Editing a minibinder against an Acinetobacter DUF2750 domain-containing protein

Target sequence: MFKVLKNIFRKKENNIEIKEAKIIRFEFDNERMIAEYDKIDTRKIYYRDIKSVFIIFYDDYLPIPLWNFVSNESYISISNDYAIDIQSLIEILSNQLEGFDEHSHQEIIKAMGATSGFFHIWMKN

Starting binder sequence: SRRRRERRERIKEQSKDYIIKLFKSLGLDPEEKKKLAEPDDDEEDELVDLFIDLITHDDGLEEEERRAQ

Co-folded model of the target and the binder:
Amino acid sequence: MFKVLKNIFRKKENNIEIKEAKIIRFEFDNERMIAEYDKIDTRKIYYRDIKSVFIIFYDDYLPIPLWNFVSNESYISISNDYAIDIQSLIEILSNQLEGFDEHSHQEIIKAMGATSGFFHIWMKN
Amino acid sequence: SRRRRERRERIKEQSKDYIIKLFKSLGLDPEEKKKLAEPDDDEEDELVDLFIDLITHDDGLEEEERRAQ
Repeated sequence: MFKVLKNIFRKKENNIEIKEAKIIRFEFDNERMIAEYDKIDTRKIYYRDIKSVFIIFYDDYLPIPLWNFVSNESYISISNDYAIDIQSLIEILSNQLEGFDEHSHQEIIKAMGATSGFFHIWMKN
Repeated sequence: SRRRRERRERIKEQSKDYIIKLFKSLGLDPEEKKKLAEPDDDEEDELVDLFIDLITHDDGLEEEERRAQ
């Protein structure tokens, strides 16, 4: 009976399987990030609402790291393929997420050099 | 497959404490908060399996249930 979790991580949205939706645009500024999808509704998460940031490798054969940003309402999962300015994103996270510190930076470095696993970057207290 | 199961178990071990803390931080209703206050090992395993299924969109639990039949 984990209604909040099942809503955040729902497998379908408007009868479309979310795993089949592709991000067509990812943008971020000093207040929030936005992911537009081809088949599901646009997702927007303000940094003040983020509860967790982690990196996980999705594919057994292609080591593609997925960044995940989780709030009470939804999540955004992105890969580095979107030519995002990762240094700018990390800088913003370090300024906006209380407690994003040297441990967070070290976990990011580990994840960027890895081919598998789960890397917890930051969690809100 | 064996590789898929081993990867899943490794991720579960790496993420268990994080997942429990994350669930506690989310806006849960009173019944969910009560279940998470002092979970035993079986309840923790169930929560970790739920999380992994949800974030990977993986039906590994469903597949294992089919094979058990």

Every structure and outcome here comes from computer prediction, not from laboratory measurement.

How does the starting binder respond to F23R+E32M+L36Q?

Prediction: The candidate ranks far lower and is dropped. Originally, binder Phe23 rests against target Leu5, while binder Glu32 and Leu36 touch target Phe2, with Glu32 also hydrogen bonding to the target backbone. The candidate cannot be placed reliably. Putting a charged arginine against a leucine may contribute, but the three edits cannot be separated.

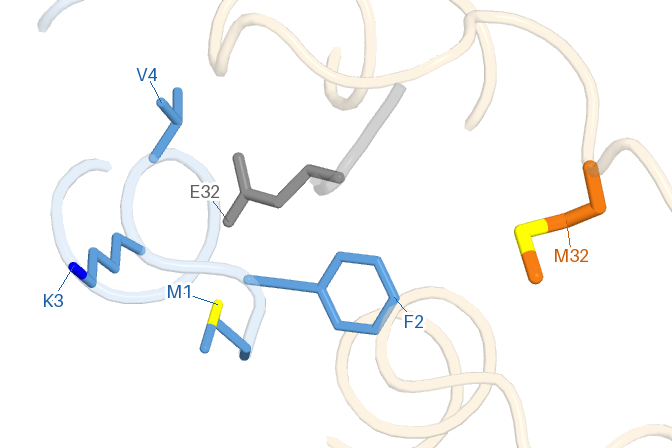
E32M is overlaid on the earlier pose near target Phe2 and Lys3, with the old side chain gray, the new one orange and target residues blue. Throughout, dashed lines are the polar contacts of just the one model drawn; the discussion ignores those that don't recur across predictions.

What follows from S15A+Y18F in the binder's first helix?

Prediction: The modelled interaction gets weaker, so the starting design stays. Binder Ser15 touches target Phe118. Binder Tyr18 sits among target Phe54, Phe118, His120 and Met123, hydrogen bonding to target Ser52 and the backbone of Val53 and Trp122. No dependable pose emerges, but phenylalanine lacks the hydroxyl suited to those bonds, a plausible cost.

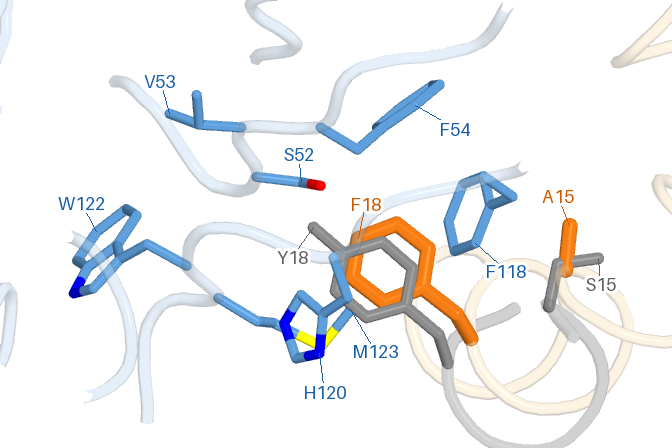
Y18F and S15A are shown with target Ser52, Phe54, Phe118 and His120.

How does Q14V+Y18S compare with the starting design?

Prediction: It is predicted to bind much more weakly and is discarded. Valine cannot reproduce the side-chain hydrogen bond from binder Gln14 to the backbone of target Phe118. Serine has a hydroxyl but is probably too short to fill the aromatic site of binder Tyr18. The new contacts are uncertain.

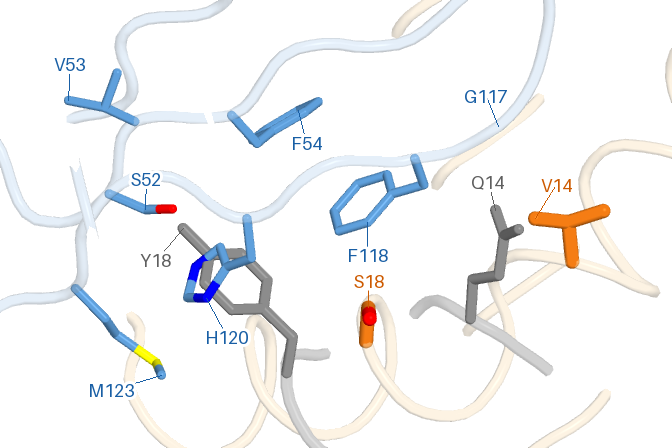
Y18S and Q14V appear beside target Phe54, Gly117, Phe118 and Met123.

What happens with Q14I+K21V?

Prediction: This is a predicted loss, leaving the starting design in place. Binder Gln14 again gives up its polar group, and binder Lys21, which lies against target Met123, is shortened. Both replacements branch close to the backbone, which helices tend to disfavor, though the pose is too uncertain to confirm a cause.

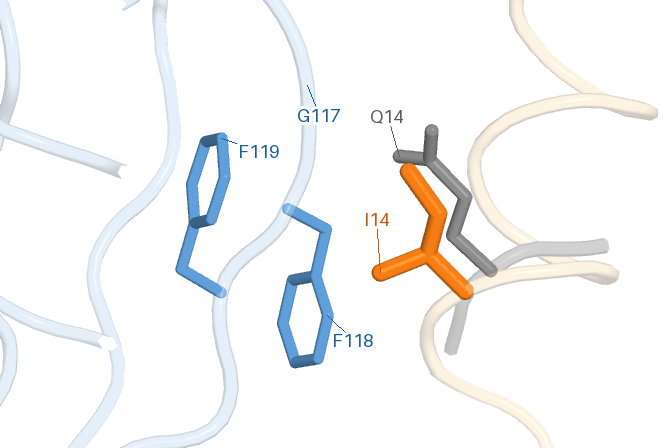
Q14I is overlaid on the earlier pose near target Gly117, Phe118 and Phe119.

Where does F23L+L50E+I55V rank?

Prediction: It ranks higher and becomes the best design so far. The binder shifts, and its Leu23 keeps the contact with target Leu5. Binder position 50 moves from target Phe2 to Leu5. Where binder Ile55 touched target Phe9 and Phe54, Val55 meets target Phe54, Asn68 and Tyr75, and its backbone hydrogen bonds to Ser77. The smaller side chain may let the third helix settle against these strands, although no edit is tested alone.

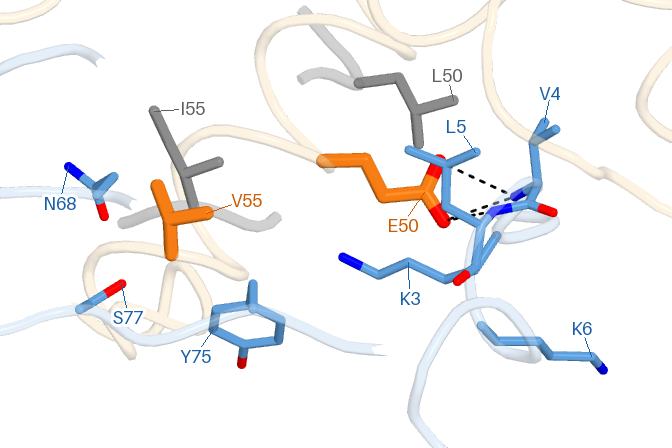
I55V and L50E are shown with target Leu5, Asn68, Tyr75 and Ser77.

With those three edits carried forward, what does L22V+K35E do?

Prediction: The pair is predicted to weaken binding sharply and is not kept. Binder Leu22 fits against target Lys51, Ser52 and Val70, whereas binder Lys35 only grazes target Val4. The candidate has no trustworthy pose, but valine's shorter reach at the more engaged position is a reasonable suspect.

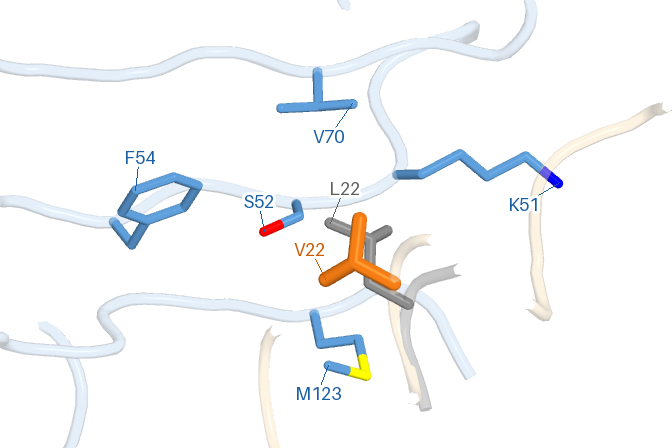
L22V appears with target Lys51, Ser52 and Val70.

How does L22A+L54E+V55L fare?

Prediction: It ranks far below the best design so far. No reliable placement remains after three nonpolar contact residues change together. Alanine removes most of binder Leu22, glutamate puts charge where binder Leu54 meets target Phe9 and Tyr75, and leucine enlarges binder Val55. Any of these could spoil the fit.

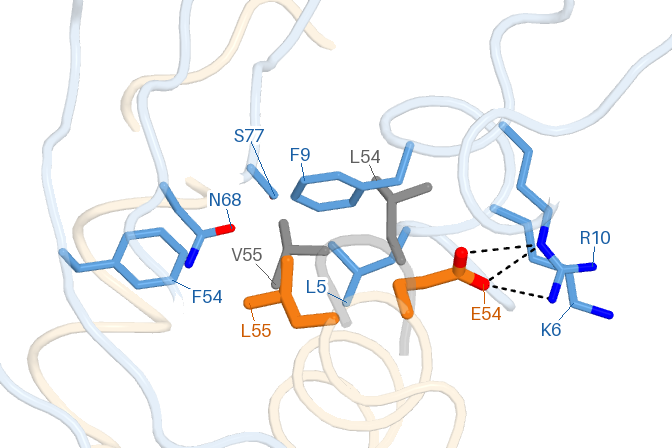
V55L and L54E are drawn with target Phe9, Phe54, Asn68 and Ser77.

What is the effect of Y18T+E46K+L47I?

Prediction: The modelled interaction gets much weaker, and the edits are dropped. Before the change, binder Glu46 brushes target Met1 and binder Leu47 touches target Val4. Binder Tyr18 has much more to lose, since threonine offers neither its ring nor its reach. That is the likeliest explanation, though the candidate's pose is unresolved.

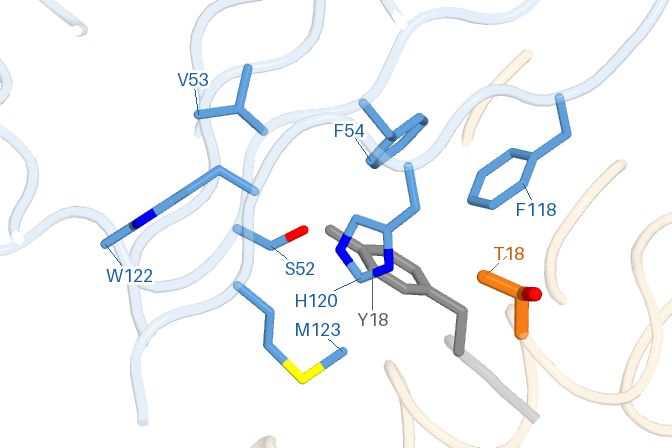
Y18T is shown among target Ser52, Phe54, Phe118, His120 and Met123.

Does K35R+D53S change the ranking?

Prediction: It brings a predicted gain, and both edits are carried forward. Binder Arg35 rests against target Val4, which lysine scarcely reached. Binder position 53 has no consistent partner before or after. Elsewhere, binder Arg7 gains contact with target Tyr58, and binder Arg8 hydrogen bonds to it, so part of the benefit may be indirect.

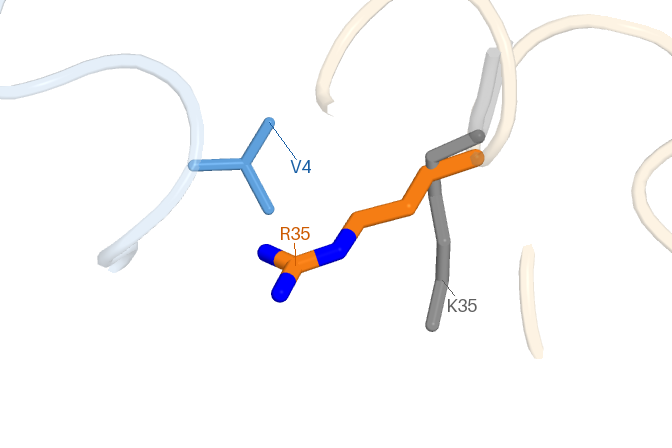
K35R appears beside target Val4.

On this updated binder, what comes of L23M+L47F+D58S?

Prediction: The candidate is predicted to bind far more weakly and is set aside. Binder Met23 still touches target Leu5, and binder position 47 still lacks a steady contact. Binder Asp58 had packed against and hydrogen bonded to target Tyr58, but serine merely skims target Lys19. As the pose shifts, binder Arg7 and Arg8 also release target Tyr58, suggesting that this cluster matters.

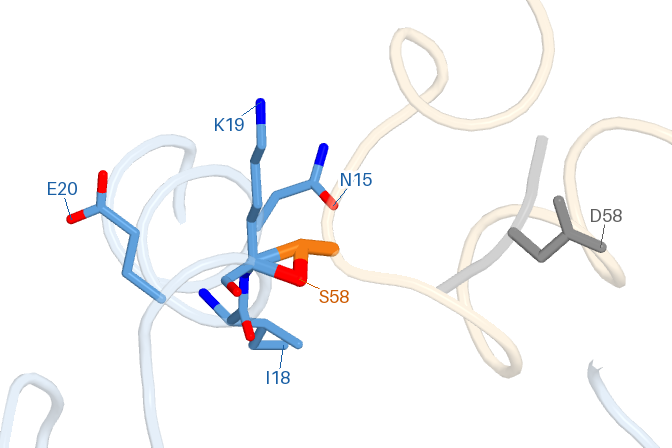
D58S is shown near target Ile18 and Lys19, with the old binder overlaid on the new pose.

How does E32V+L47F compare with the best design so far?

Prediction: It is a large predicted loss and is not adopted. Binder Glu32 had touched target Val4, while binder Leu47 had no regular partner, and the candidate cannot be positioned with confidence. These contacts do not explain the drop. L47F is shared with the previous candidate, which raises suspicion without isolating it.

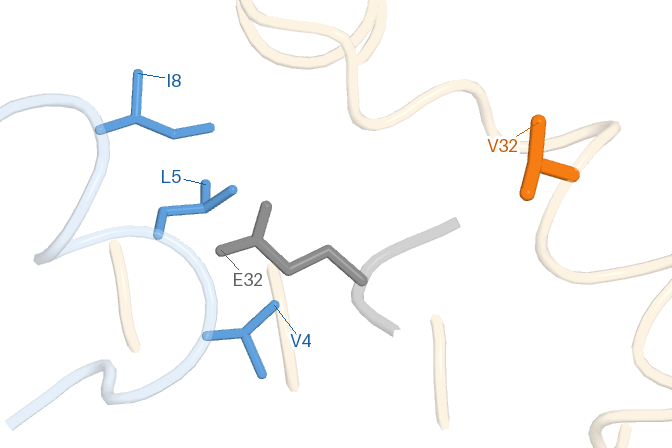
E32V is overlaid on the earlier pose near target Val4, Leu5 and Ile8.

What does E50A+D59E do?

Prediction: It ranks lower, so neither edit stays. Binder Glu50 lies against target Met1 and Phe2 and hydrogen bonds to the latter's backbone. Alanine only grazes target Ile8 in a shifted pose, where binder Leu26 and Leu54 lose target Phe9. Binder position 59 hardly reaches target Lys19 either way, making E50A the likelier cause.

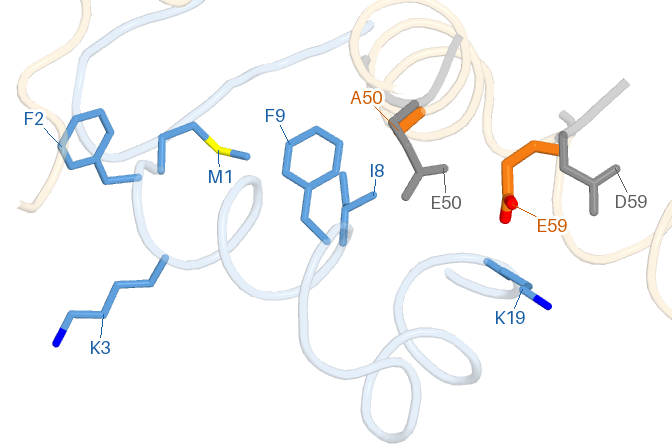
E50A and D59E appear with target Met1, Phe2, Ile8 and Lys19.

And what about E50F+D58E?

Prediction: These edits are predicted to weaken binding greatly and are rejected. Binder Phe50 touches target Leu5 but cannot supply glutamate's hydrogen bond. Binder Glu58 remains against target Tyr58 without the bond that aspartate made, and binder Arg7, Arg8 and Ile11 all lose that tyrosine. Packing alone apparently does not replace these polar interactions.

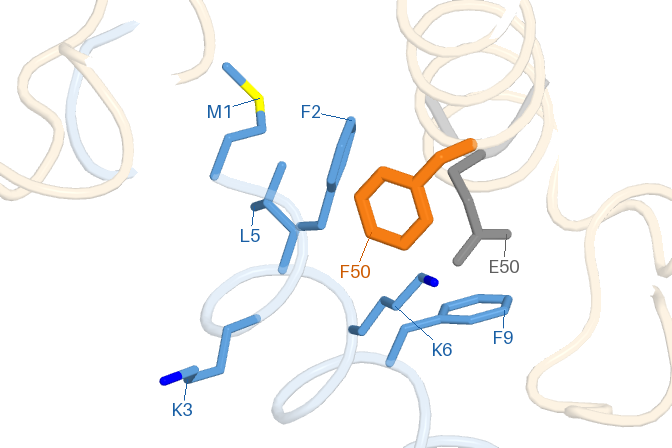
E50F is drawn with target Met1, Phe2, Leu5 and Phe9.

How does the binder take L47E+L54A in its third helix?

Prediction: The modelled interaction becomes far weaker, and the best design so far stands. Binder Leu54 lies against target Phe9 and Tyr75, rings that alanine would struggle to cover. Binder Leu47 has no stable target contact, though a charge there could disturb the binder's own fold. With no reliable pose, both remain possibilities.

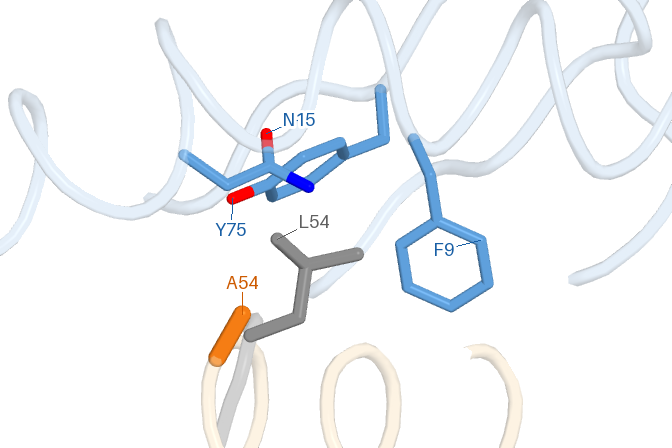
L54A is shown with target Phe9, Asn15 and Tyr75.

What results from G27D+E32V?

Prediction: The candidate is predicted to bind more tightly and becomes the best design so far. Binder Asp27, in a loop, preserves glycine's backbone hydrogen bond to target Asn72 and adds a salt bridge to target Arg10. Binder position 32 trades target Val4 for Ile8, a suitable nonpolar partner for valine. Nearby, binder Leu28 gains target Phe9, and binder Asp29 pairs backbones with target Ile8. The salt bridge may help secure this loop. Since E32V is tolerated here, its earlier loss probably reflects L47F or that combination.

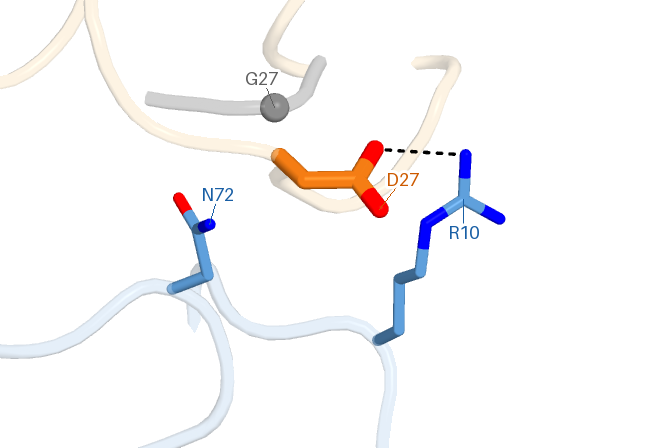
G27D appears with target Arg10 and Asn72.

With that pair retained, how does Y18F+H57G+L61F perform?

Prediction: It ranks lower and is dropped. Binder Phe18 occupies the same aromatic site but loses the hydrogen bonds to target Ser52 and the Trp122 backbone, again pointing to a role for the hydroxyl. Binder His57 had bonded to the backbone of target Ile18 and Lys19, whereas glycine bonds only to Lys19. Binder position 61 exchanges packing against target Lys3 for a glancing contact with Phe2. All three edits may contribute.

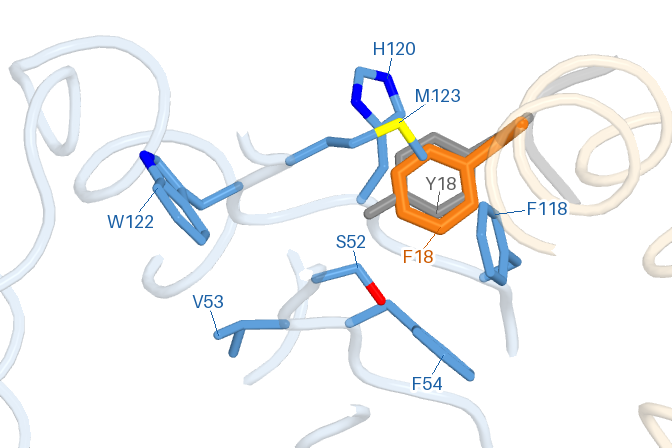
Y18F is drawn among target Ser52, Phe54, Phe118, His120 and Trp122.

What is the outcome of V55I+E62V?

Prediction: A large predicted loss rules out the pair. Binder position 62 has no steady partner in either form. Restoring binder Ile55 keeps target Tyr75 and adds Phe54, but loses target Asn68 and the backbone hydrogen bond to Ser77 as the pose shifts. Together with the earlier isoleucine and leucine designs, this suggests that valine best fits the available space.

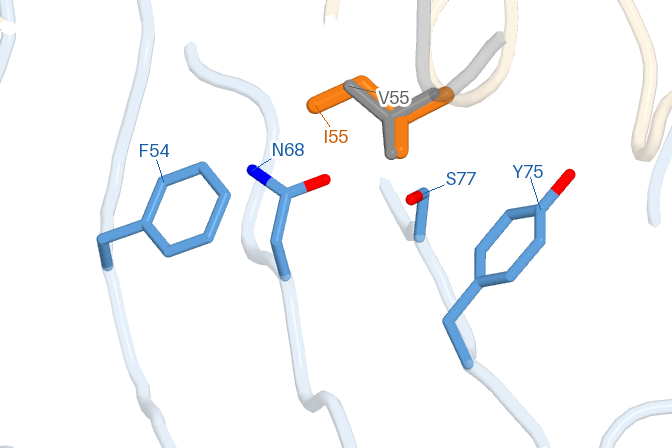
V55I is shown with target Phe54, Asn68, Tyr75 and Ser77.

Where does S15G+I52L+H57G stand?

Prediction: It is predicted to bind more weakly and is not kept. Binder Ser15, Ile52 and His57 had rested against target Phe118, Ile56 and Lys19, respectively, and each replacement only brushes its partner. The histidine's hydrogen bonds also disappear, and glycine may loosen the first helix. New contacts elsewhere, including a salt bridge from binder Arg7 to target Asp59, apparently do not compensate.

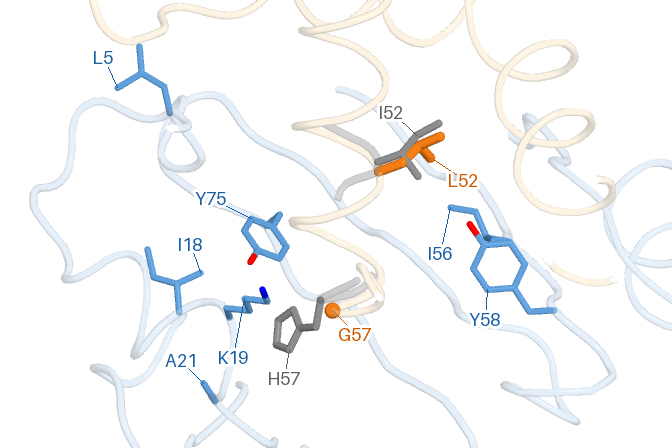
H57G and I52L appear with target Ile18, Lys19, Ile56 and Tyr58.

The best design overall carries F23L+G27D+E32V+K35R+L50E+D53S+I55V. It ranks far above the start and has a confidently predicted interface.

Final binder sequence: SRRRRERRERIKEQSKDYIIKLLKSLDLDPEVKKRLAEPDDDEEDELVDEFISLVTHDDGLEEEERRAQ

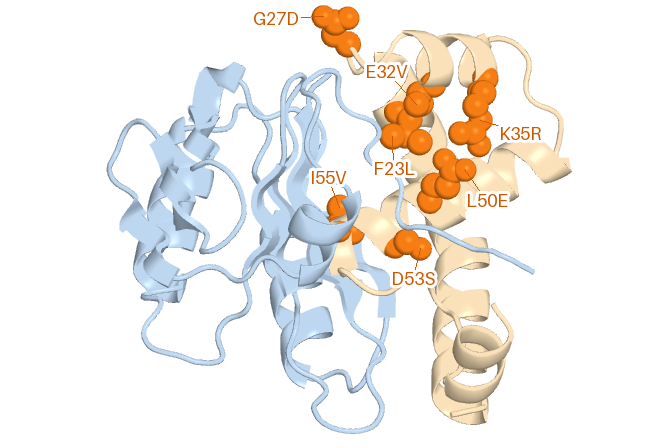
The whole final complex is shown with the target pale blue, the binder pale orange and side chains that differ from the start as orange spheres.

The predictions favor a binder that covers the target's strands with closely fitted side chains, although edits always came in groups and each positional preference is an inference. Binder position 18 calls for tyrosine, with a ring for target Phe54, Phe118 and His120 and a hydroxyl for Ser52. Leucine suits binder position 22, against target Val70, and position 54, against target Phe9 and Tyr75. At binder position 55, compact valine is favored beside target Asn68 and Ser77.

Around this core, the predictions favor well-placed polar groups: binder Asp27 for target Arg10, binder His57 for the backbone of target Ile18 and Lys19, and binder Asp58, Arg7 and Arg8 around target Tyr58. Glutamate is also preferred at binder position 50, although it is not among the final design's steady contacts.

The predictions argue against removing the ring or hydroxyl of binder Tyr18, shrinking Leu22 or Leu54, adding charge at position 23 or 54, enlarging Val55, and replacing His57 or Asp58. Binder Leu47 is also best left alone: despite its limited contact with the target, every candidate that changes it ranks far lower.